User: What surface does this nanobody cover on its target, a bifunctional nuclease family protein from a Chloroflexota bacterium?

Target: MVRCVVESLRQHPDTKQNAVLLKDASGAVLPIMIGPDTASAIAGALTGNKSERPLTHDLLLSAFEKLGVRVARVGITGFVPFNDPKQTGGVFYATLYLERESERIEVDSRPSDAIALAVRTGAPIDVDDAIFAKSSVKPAV

Starting nanobody: QVQLVESGGGLVQAGGSLRLSCAASGFTYNIGAMAWYRQAPGKEREWVAAIIFLNGGTKYADSVKGRFTISRDNAKNTVYLQMNSLKPEDTAVYYCYVLSDGRYWGQGTQVTVSA

Modelled complex:
């Protein structure tokens, strides 16, 4: 597993596709395509904004707290290429690693939701070694 | 080069108004968010307000709510903080922080509110 942090958010100038950029210790970056609502949720959390009313991710964390569940870490743990030989890319999958007392619980998640929870809780973000090696890009020098 | 330039600070009497600007060069405010922070001498840096670029959502610290308004002008690539009904406790260096295609801090602009 490669430990990452959220580096930034990017929008393609022509397609308006949104991405979250995860960065490892070497400065290599993994872009993950995300929807605009979760892009906004991540951006808000990372700019010190305290929500007065629960947003979806805040509500989920409140439910976890009431049930005695914590987010121990999140992982980018799957990649499924598109089933079209004319298309490049694919779909990333995430896993929430939850804990209740000594019980460990794994929940499938979209990467965008997993990252939104991680930035709210301070939980570590990890990426599978093979996924990061295949899909990351080195920084410009 | 990517830079953020704060401006609009200065000396003002209590009850007065100022408008701070955070102008970007080298990138545009199209995704991510901007926050204003402030730091008074001997105190921790304090979050003041934020705007989310994609949905325009704004949030304010309780201490400034109703007095300060954050806005943006996409044509000028600039985010504003309109500060009304200023109080001496608003005296601080005001910093622009942007999360977009990178993480950027401005160098700050001094706001001084005299009694």
């Amino acid at each position: 597993m490669v430990r990452c942090v959220v580096e930034s958010l990017r929008q393609h100038p022509d397609t308006k596709q949104n991405a979250v950029l995860l960065k490892d210790a070497s400065g290599a970056v993994l872009p993950i395509m995300i929807g605009p609502d979760t892009a906004s949720a991540i951006a808000g959390a990372l700019t010190g904004n305290k929500s007065e009313r629960p947003l979806t991710h805040d509500l989920l964390l409140s439910a976890f707290e009431k049930l005695g569940v914590r987010v121990a870490r999140v992982g980018i743990t799957g990649f499924v290429p598109f089933n079209d030989p004319k298309q490049t890319g694919g779909v990333f999958y995430a896993t929430l690693y939850l804990e209740r007392e000594s019980e460990r619980i794994e929940v499938d998640s979209r990467p965008s939701d997993a990252i939104a929870l991680a930035v709210r809780t301070g939980a570590p973000i990890d990426v599978d070694d093979a996924i990061f090696a295949k899909s990351s890009v080195k920084p410009a020098v | 080069q990517v830079q953020l330039v704060e401006s609009g600070g200065g000396l003002v009497q209590a009850g007065g108004s100022l408008r701070l600007s955070c102008a970007a060069s080298g990138f545009t405010y199209n995704i991510g968010a901007m926050a204003w922070y402030r730091q008074a001498p001997g105190k921790e840096r304090e979050w003041v307000a934020a705007i989310i670029f994609l949905n325009g959502g704004t949030k304010y610290a309780d201490s400034v709510k109703g007095r300060f308004t954050i806005s943006r002008d996409n044509a000028k690539n600039t985010v504003y903080l309109q500060m009304n009904s200023l109080k001496p406790e608003d005296t601080a260096v005001y910093y622009c922080y942007v999360l977009s295609d990178g993480r950027y801090w401005g160098q700050g602009t001094q706001v001084t509110v005299s009694a």

Expert: It covers an exposed strand around target Leu9 and a neighboring helix running from Pro36 to Thr47. Numbering is sequential along each chain, not an antibody scheme. All structures and binding changes here are computed predictions, not observations.

User: Is the I31L variant a stronger binder than the start, or a weaker one?

Expert: A weaker one, by prediction. In CDR1, Ile31 rests against target Leu9, Arg10, Gln11 and Asn18. Leucine yields no reliable pose, so greasiness alone seems insufficient here.

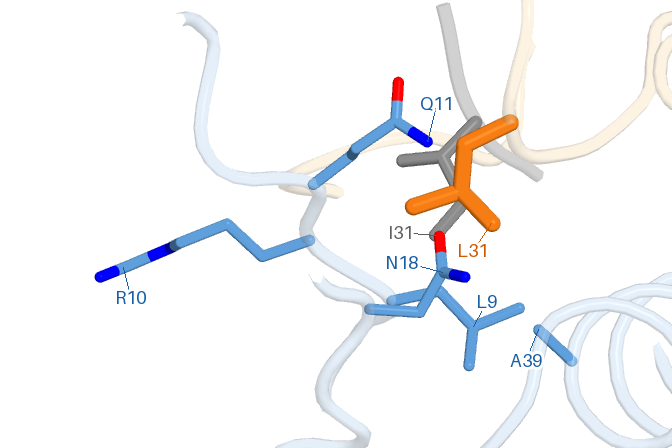
I31L beside target Leu9, Arg10, Gln11 and Asn18, with the old side chain gray, the new one orange and target residues blue. These views use one predicted model apiece and draw its polar contacts as dashes; only those that persist from model to model count as bonds in the text.

User: I'm tempted to drop N55D with G57S. Would I miss a better binder?

Expert: No, predicted binding declines. In CDR2, Asn55 grazes target Ser40 and Gly57 makes no lasting contact. The variant has no dependable pose, and those sparse contacts don't explain why.

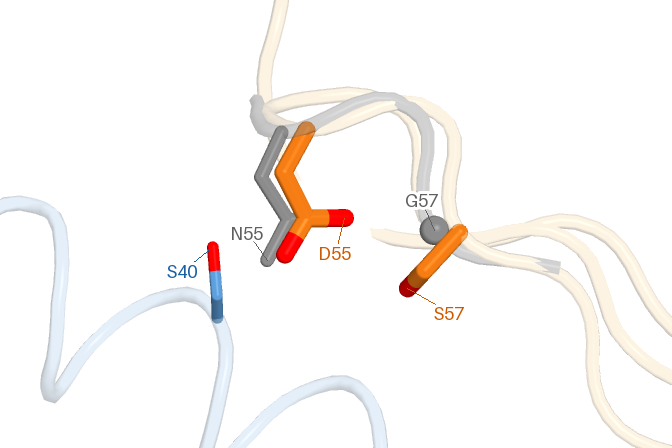
N55D and G57S with target Ser40.

User: Does L54P outperform the best design so far?

Expert: No, it is predicted to underperform. CDR2's Leu54 leans on target Pro36. Proline shortens that reach and restricts the backbone, which may explain why this variant's placement is uncertain.

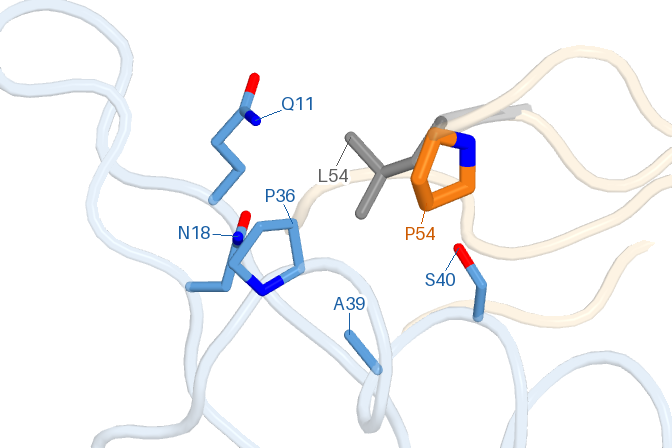
L54P, overlaid on the earlier pose, with target Pro36, Ala39 and Ser40.

User: With I31P, would the binder hold on more firmly?

Expert: Yes, more firmly in the model, so it carries forward. Pro31 only brushes target Leu9, but binder Tyr29 gains contact with Arg10 and His12, and binder Asn30 pairs backbones with Gln11. Some helix contacts disappear, including binder Leu54 against Pro36. Proline may shape CDR1 so that its neighbors meet the strand.

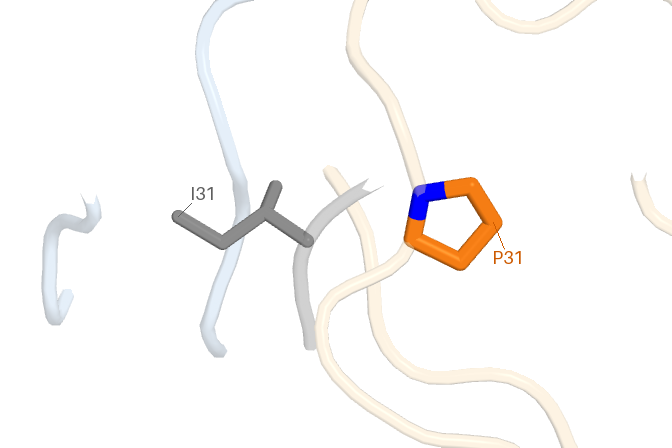
I31P, with the old binder overlaid on the new pose and no target residue close enough to draw.

User: I'm worried S100T might wreck binding. Should I be?

Expert: No, predicted binding is about the same, so Ser100 stays. Either residue at this CDR3 position makes a backbone hydrogen bond with target Ser8, although the variant loses a bond from binder Asn30 to Gln11.

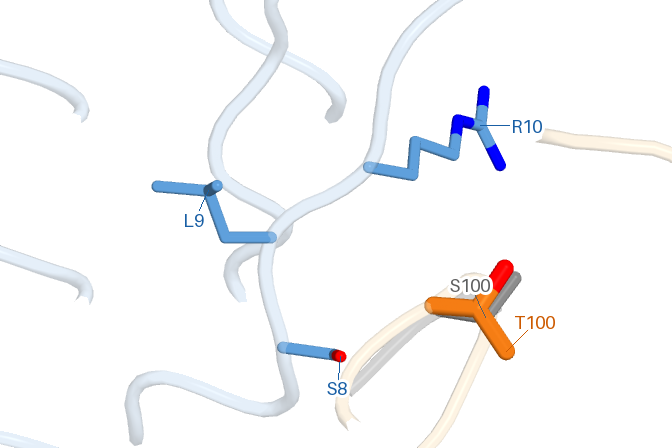
S100T beside target Ser8, Leu9 and Arg10.

User: Would you expect L99S with D101K to help engagement?

Expert: No, it should hinder engagement severely. In CDR3, Leu99 sits against target Leu46 and Thr47, while Asp101 lies near Arg10. No credible pose remains. Lost hydrophobic packing or a positive charge beside arginine could each be responsible.

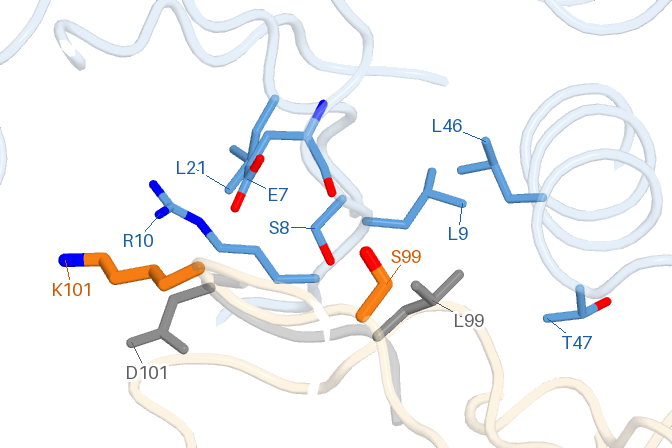
L99S and D101K, overlaid on the earlier pose, with target Arg10, Leu46 and Thr47.

User: Is L54F with R103S stronger or weaker than the best design so far?

Expert: Much weaker, the model predicts. Leu54 now nestles against target Gln11, Asn18 and Ala39, and CDR3's Arg103 hydrogen-bonds to the backbone of Val6 and Glu7. The variant finds no convincing pose. Phenylalanine may crowd its site and serine is probably too short for those bonds, but their effects can't be separated.

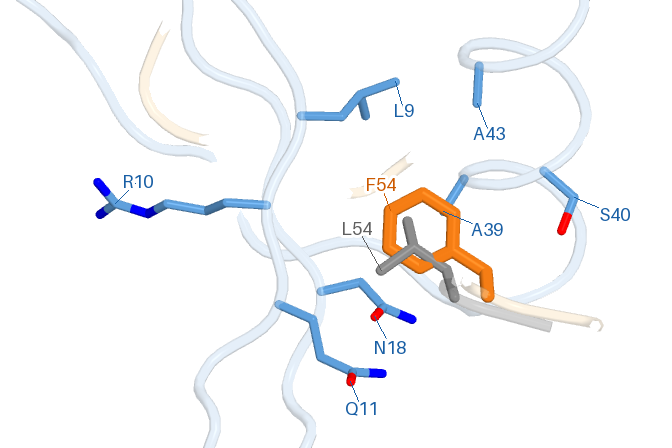
L54F, from the variant also carrying R103S, among target Gln11, Asn18 and Ala39.

User: Would skipping Y29E with A50H mean missing a better binder?

Expert: No, modelled binding falls. Tyr29 lies along target Arg10, Gln11 and His12, whereas glutamate touches Arg10 and Pro13. In CDR2, His50 turns alanine's faint contact with target Thr47 into packing and a hydrogen bond, and binder Tyr97 also reaches Thr47. Losing the ring may outweigh these gains.

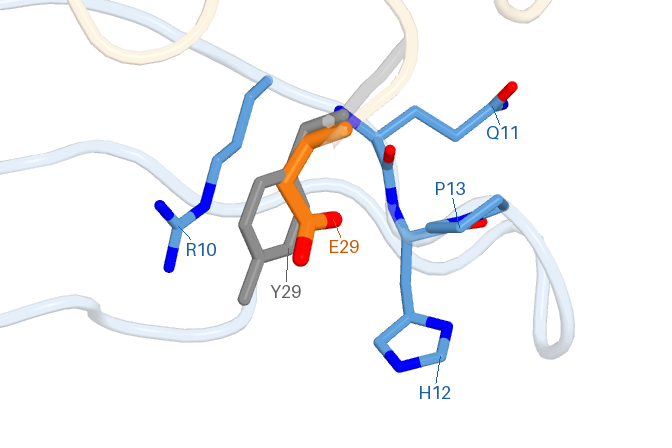
Y29E, from the variant also carrying A50H, beside target Arg10, Gln11, His12 and Pro13.

User: Does S100W beat the best design so far?

Expert: No, its predicted binding is far poorer. Ser100 bonds to target Ser8 through the backbone, and tryptophan leaves no trustworthy pose. Since threonine is tolerated, bulk is the likely problem.

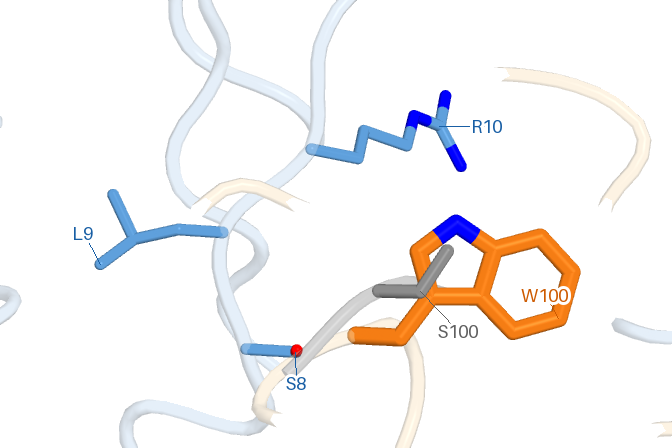
S100W, overlaid on the earlier pose, with target Ser8, Leu9 and Arg10.

User: Would Y29K give a firmer hold?

Expert: No, a looser one is predicted, with no settled pose. Lysine removes the ring lying against target Arg10, Gln11 and His12, and its charge may repel the arginine.

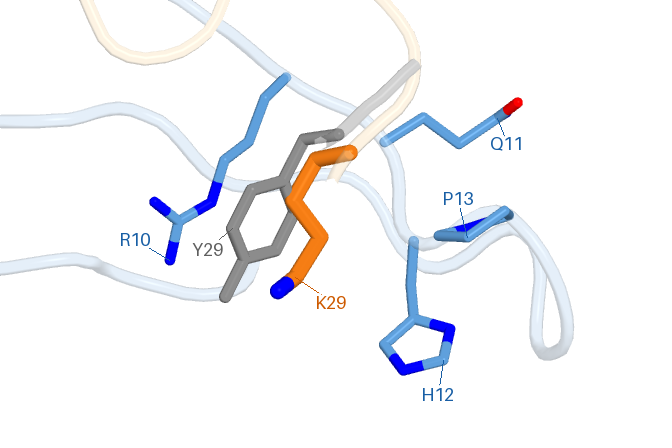
Y29K beside target Arg10, Gln11 and His12.

User: Should I worry about Y29D?

Expert: Yes, binding is predicted to worsen. Aspartate forms a salt bridge with target Arg10 and touches Pro13, but gives up tyrosine's contacts with Gln11 and His12. With either charge faring worse, broad aromatic packing seems to matter more here.

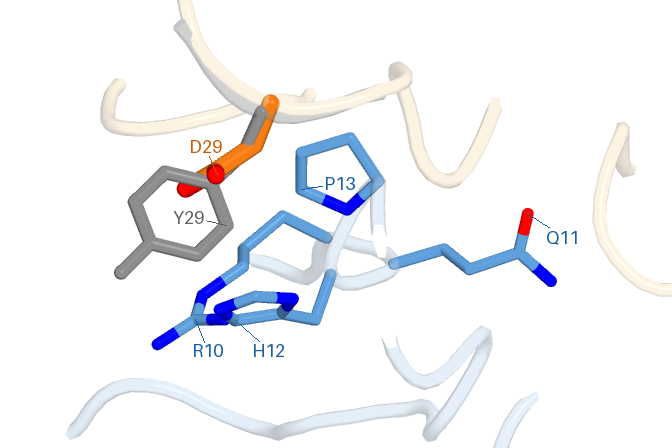
Y29D beside target Arg10, Gln11, His12 and Pro13.

User: Would you expect L54I to help?

Expert: Yes, it should help, and it is kept. Isoleucine retains leucine's contacts with target Asn18 and Ala39 while trading Gln11 for Pro36. Branching closer to the backbone may suit the start of the helix.

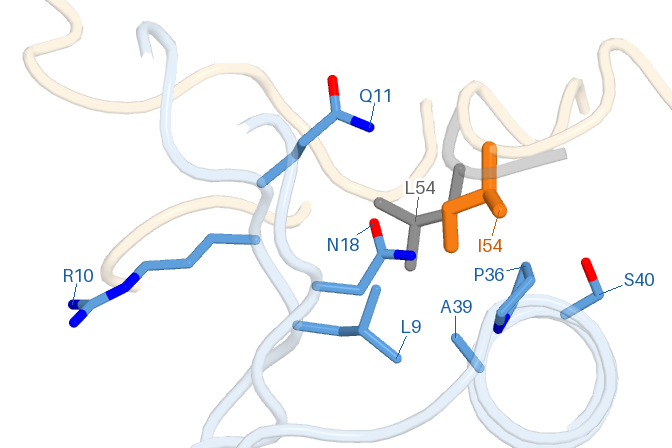
L54I among target Gln11, Asn18, Pro36 and Ala39.

User: Which describes G32L better, stronger or weaker?

Expert: Stronger, by prediction, making it the best design so far. CDR1's Gly32 offers a backbone bond to target Leu9, whereas leucine packs along Leu9, Arg10 and Gln11, plausibly filling empty space. Binder Ala33 and Tyr97 gain contact with Thr47, and Leu99 with Ala43. Binder Ile54 loses Asn18, and Asn55 loses a bond to Ser40.

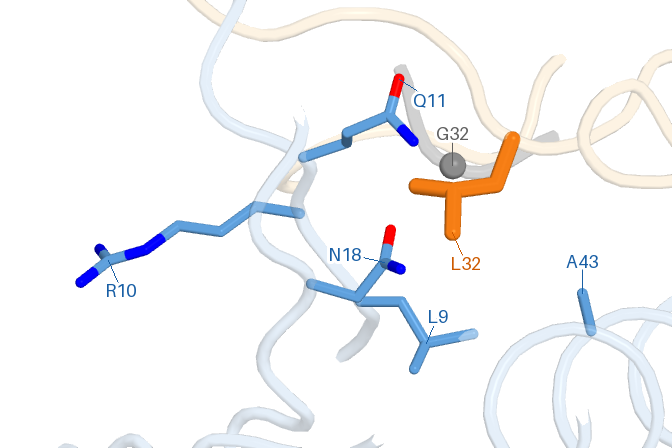
G32L against target Leu9, Arg10 and Gln11.

User: Would I miss anything by dropping T28P with N30L?

Expert: No, computed binding drops sharply. CDR1 position 28 skims target Pro13 either way. Leu30 keeps the backbone pairing with Gln11 and reaches Lys16, but lacks asparagine's additional hydrogen bond to Gln11, and binder Tyr29 loses Gln11 too. That polar contact may matter, though proline could also strain the loop.

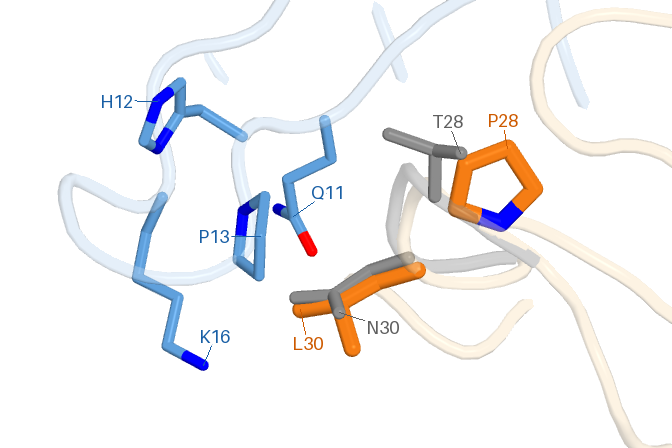
T28P and N30L beside target Gln11, Pro13 and Lys16.

User: Does D101Y outperform the best design so far?

Expert: No, it is predicted to underperform by a wide margin. Asp101 pairs backbones with target Leu9, and tyrosine gives no reliable pose. A large ring may not fit, and the negative charge near Arg10 is gone.

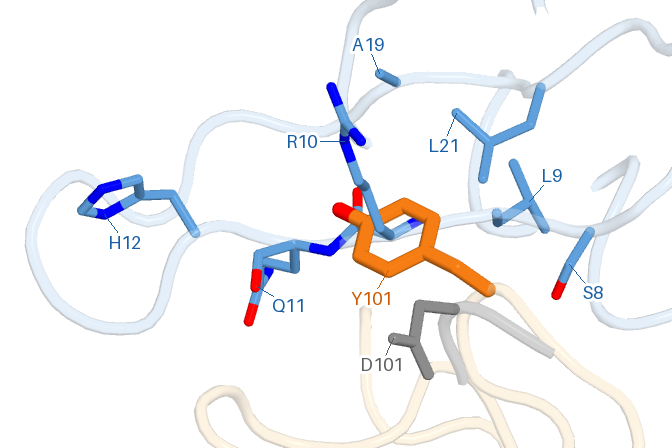
D101Y, overlaid on the earlier pose, with target Ser8, Leu9, Arg10 and Leu21.

User: Would F53Y with I54P hold the target more firmly?

Expert: Yes, more firmly in the prediction, and both carry forward. In CDR2, Phe53 has no stable contact, while Tyr53 makes a backbone hydrogen bond with target Ser40. Pro54 keeps Pro36 but loses Ala39. Binder Asn55 now bonds to Asp37, and Tyr37 and Ile52 engage Thr47, while Ala33, Trp47 and Lys59 lose helix contacts. The loop seems to reseat, though neither mutation earns the credit alone. Proline at 54 fares worse in the starting design, so context apparently matters.

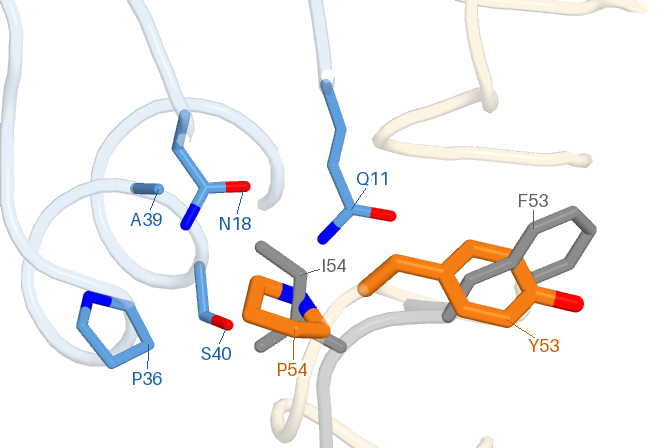
F53Y and I54P near target Pro36, Ala39 and Ser40.

User: Which design is best overall?

Expert: The one combining I31P, G32L, F53Y and L54P. It is predicted to bind far better than the start, with a confidently modelled interface.

Final nanobody: QVQLVESGGGLVQAGGSLRLSCAASGFTYNPLAMAWYRQAPGKEREWVAAIIYPNGGTKYADSVKGRFTISRDNAKNTVYLQMNSLKPEDTAVYYCYVLSDGRYWGQGTQVTVSA

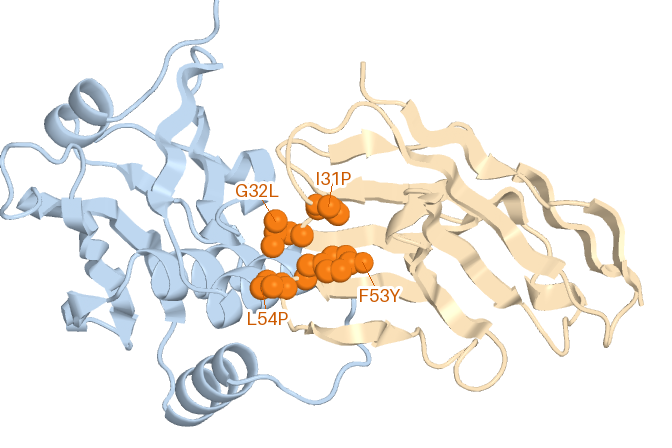
The final complex, with the target pale blue, the binder pale orange and side chains differing from the start as orange spheres.

User: So what does this target want from a binder?

Expert: Along the target's strand, the predictions favor backbone pairing from binder Asn30 and Asp101, an aromatic ring at 29, and leucine at 32 beside a loop-shaping proline at 31. Binder Arg103 supplies a long hydrogen-bond donor for the backbone of Val6 and Glu7.

On the helix, the favored design packs hydrophobic Ile52 and Leu99 around target Ala43 and sets compact Pro54, accompanied by Tyr53, against Pro36. Polar Asn55 bonds to Asp37 and Ser40, and framework Tyr37 to Thr47. Beyond the helix, binder Lys59 forms a salt bridge with Glu52.

The predictions argue against charge at binder position 29 and bulky rings at 100 or 101. Replacing Asn30, Leu99 or Arg103 also looks risky, though each is changed only alongside another mutation.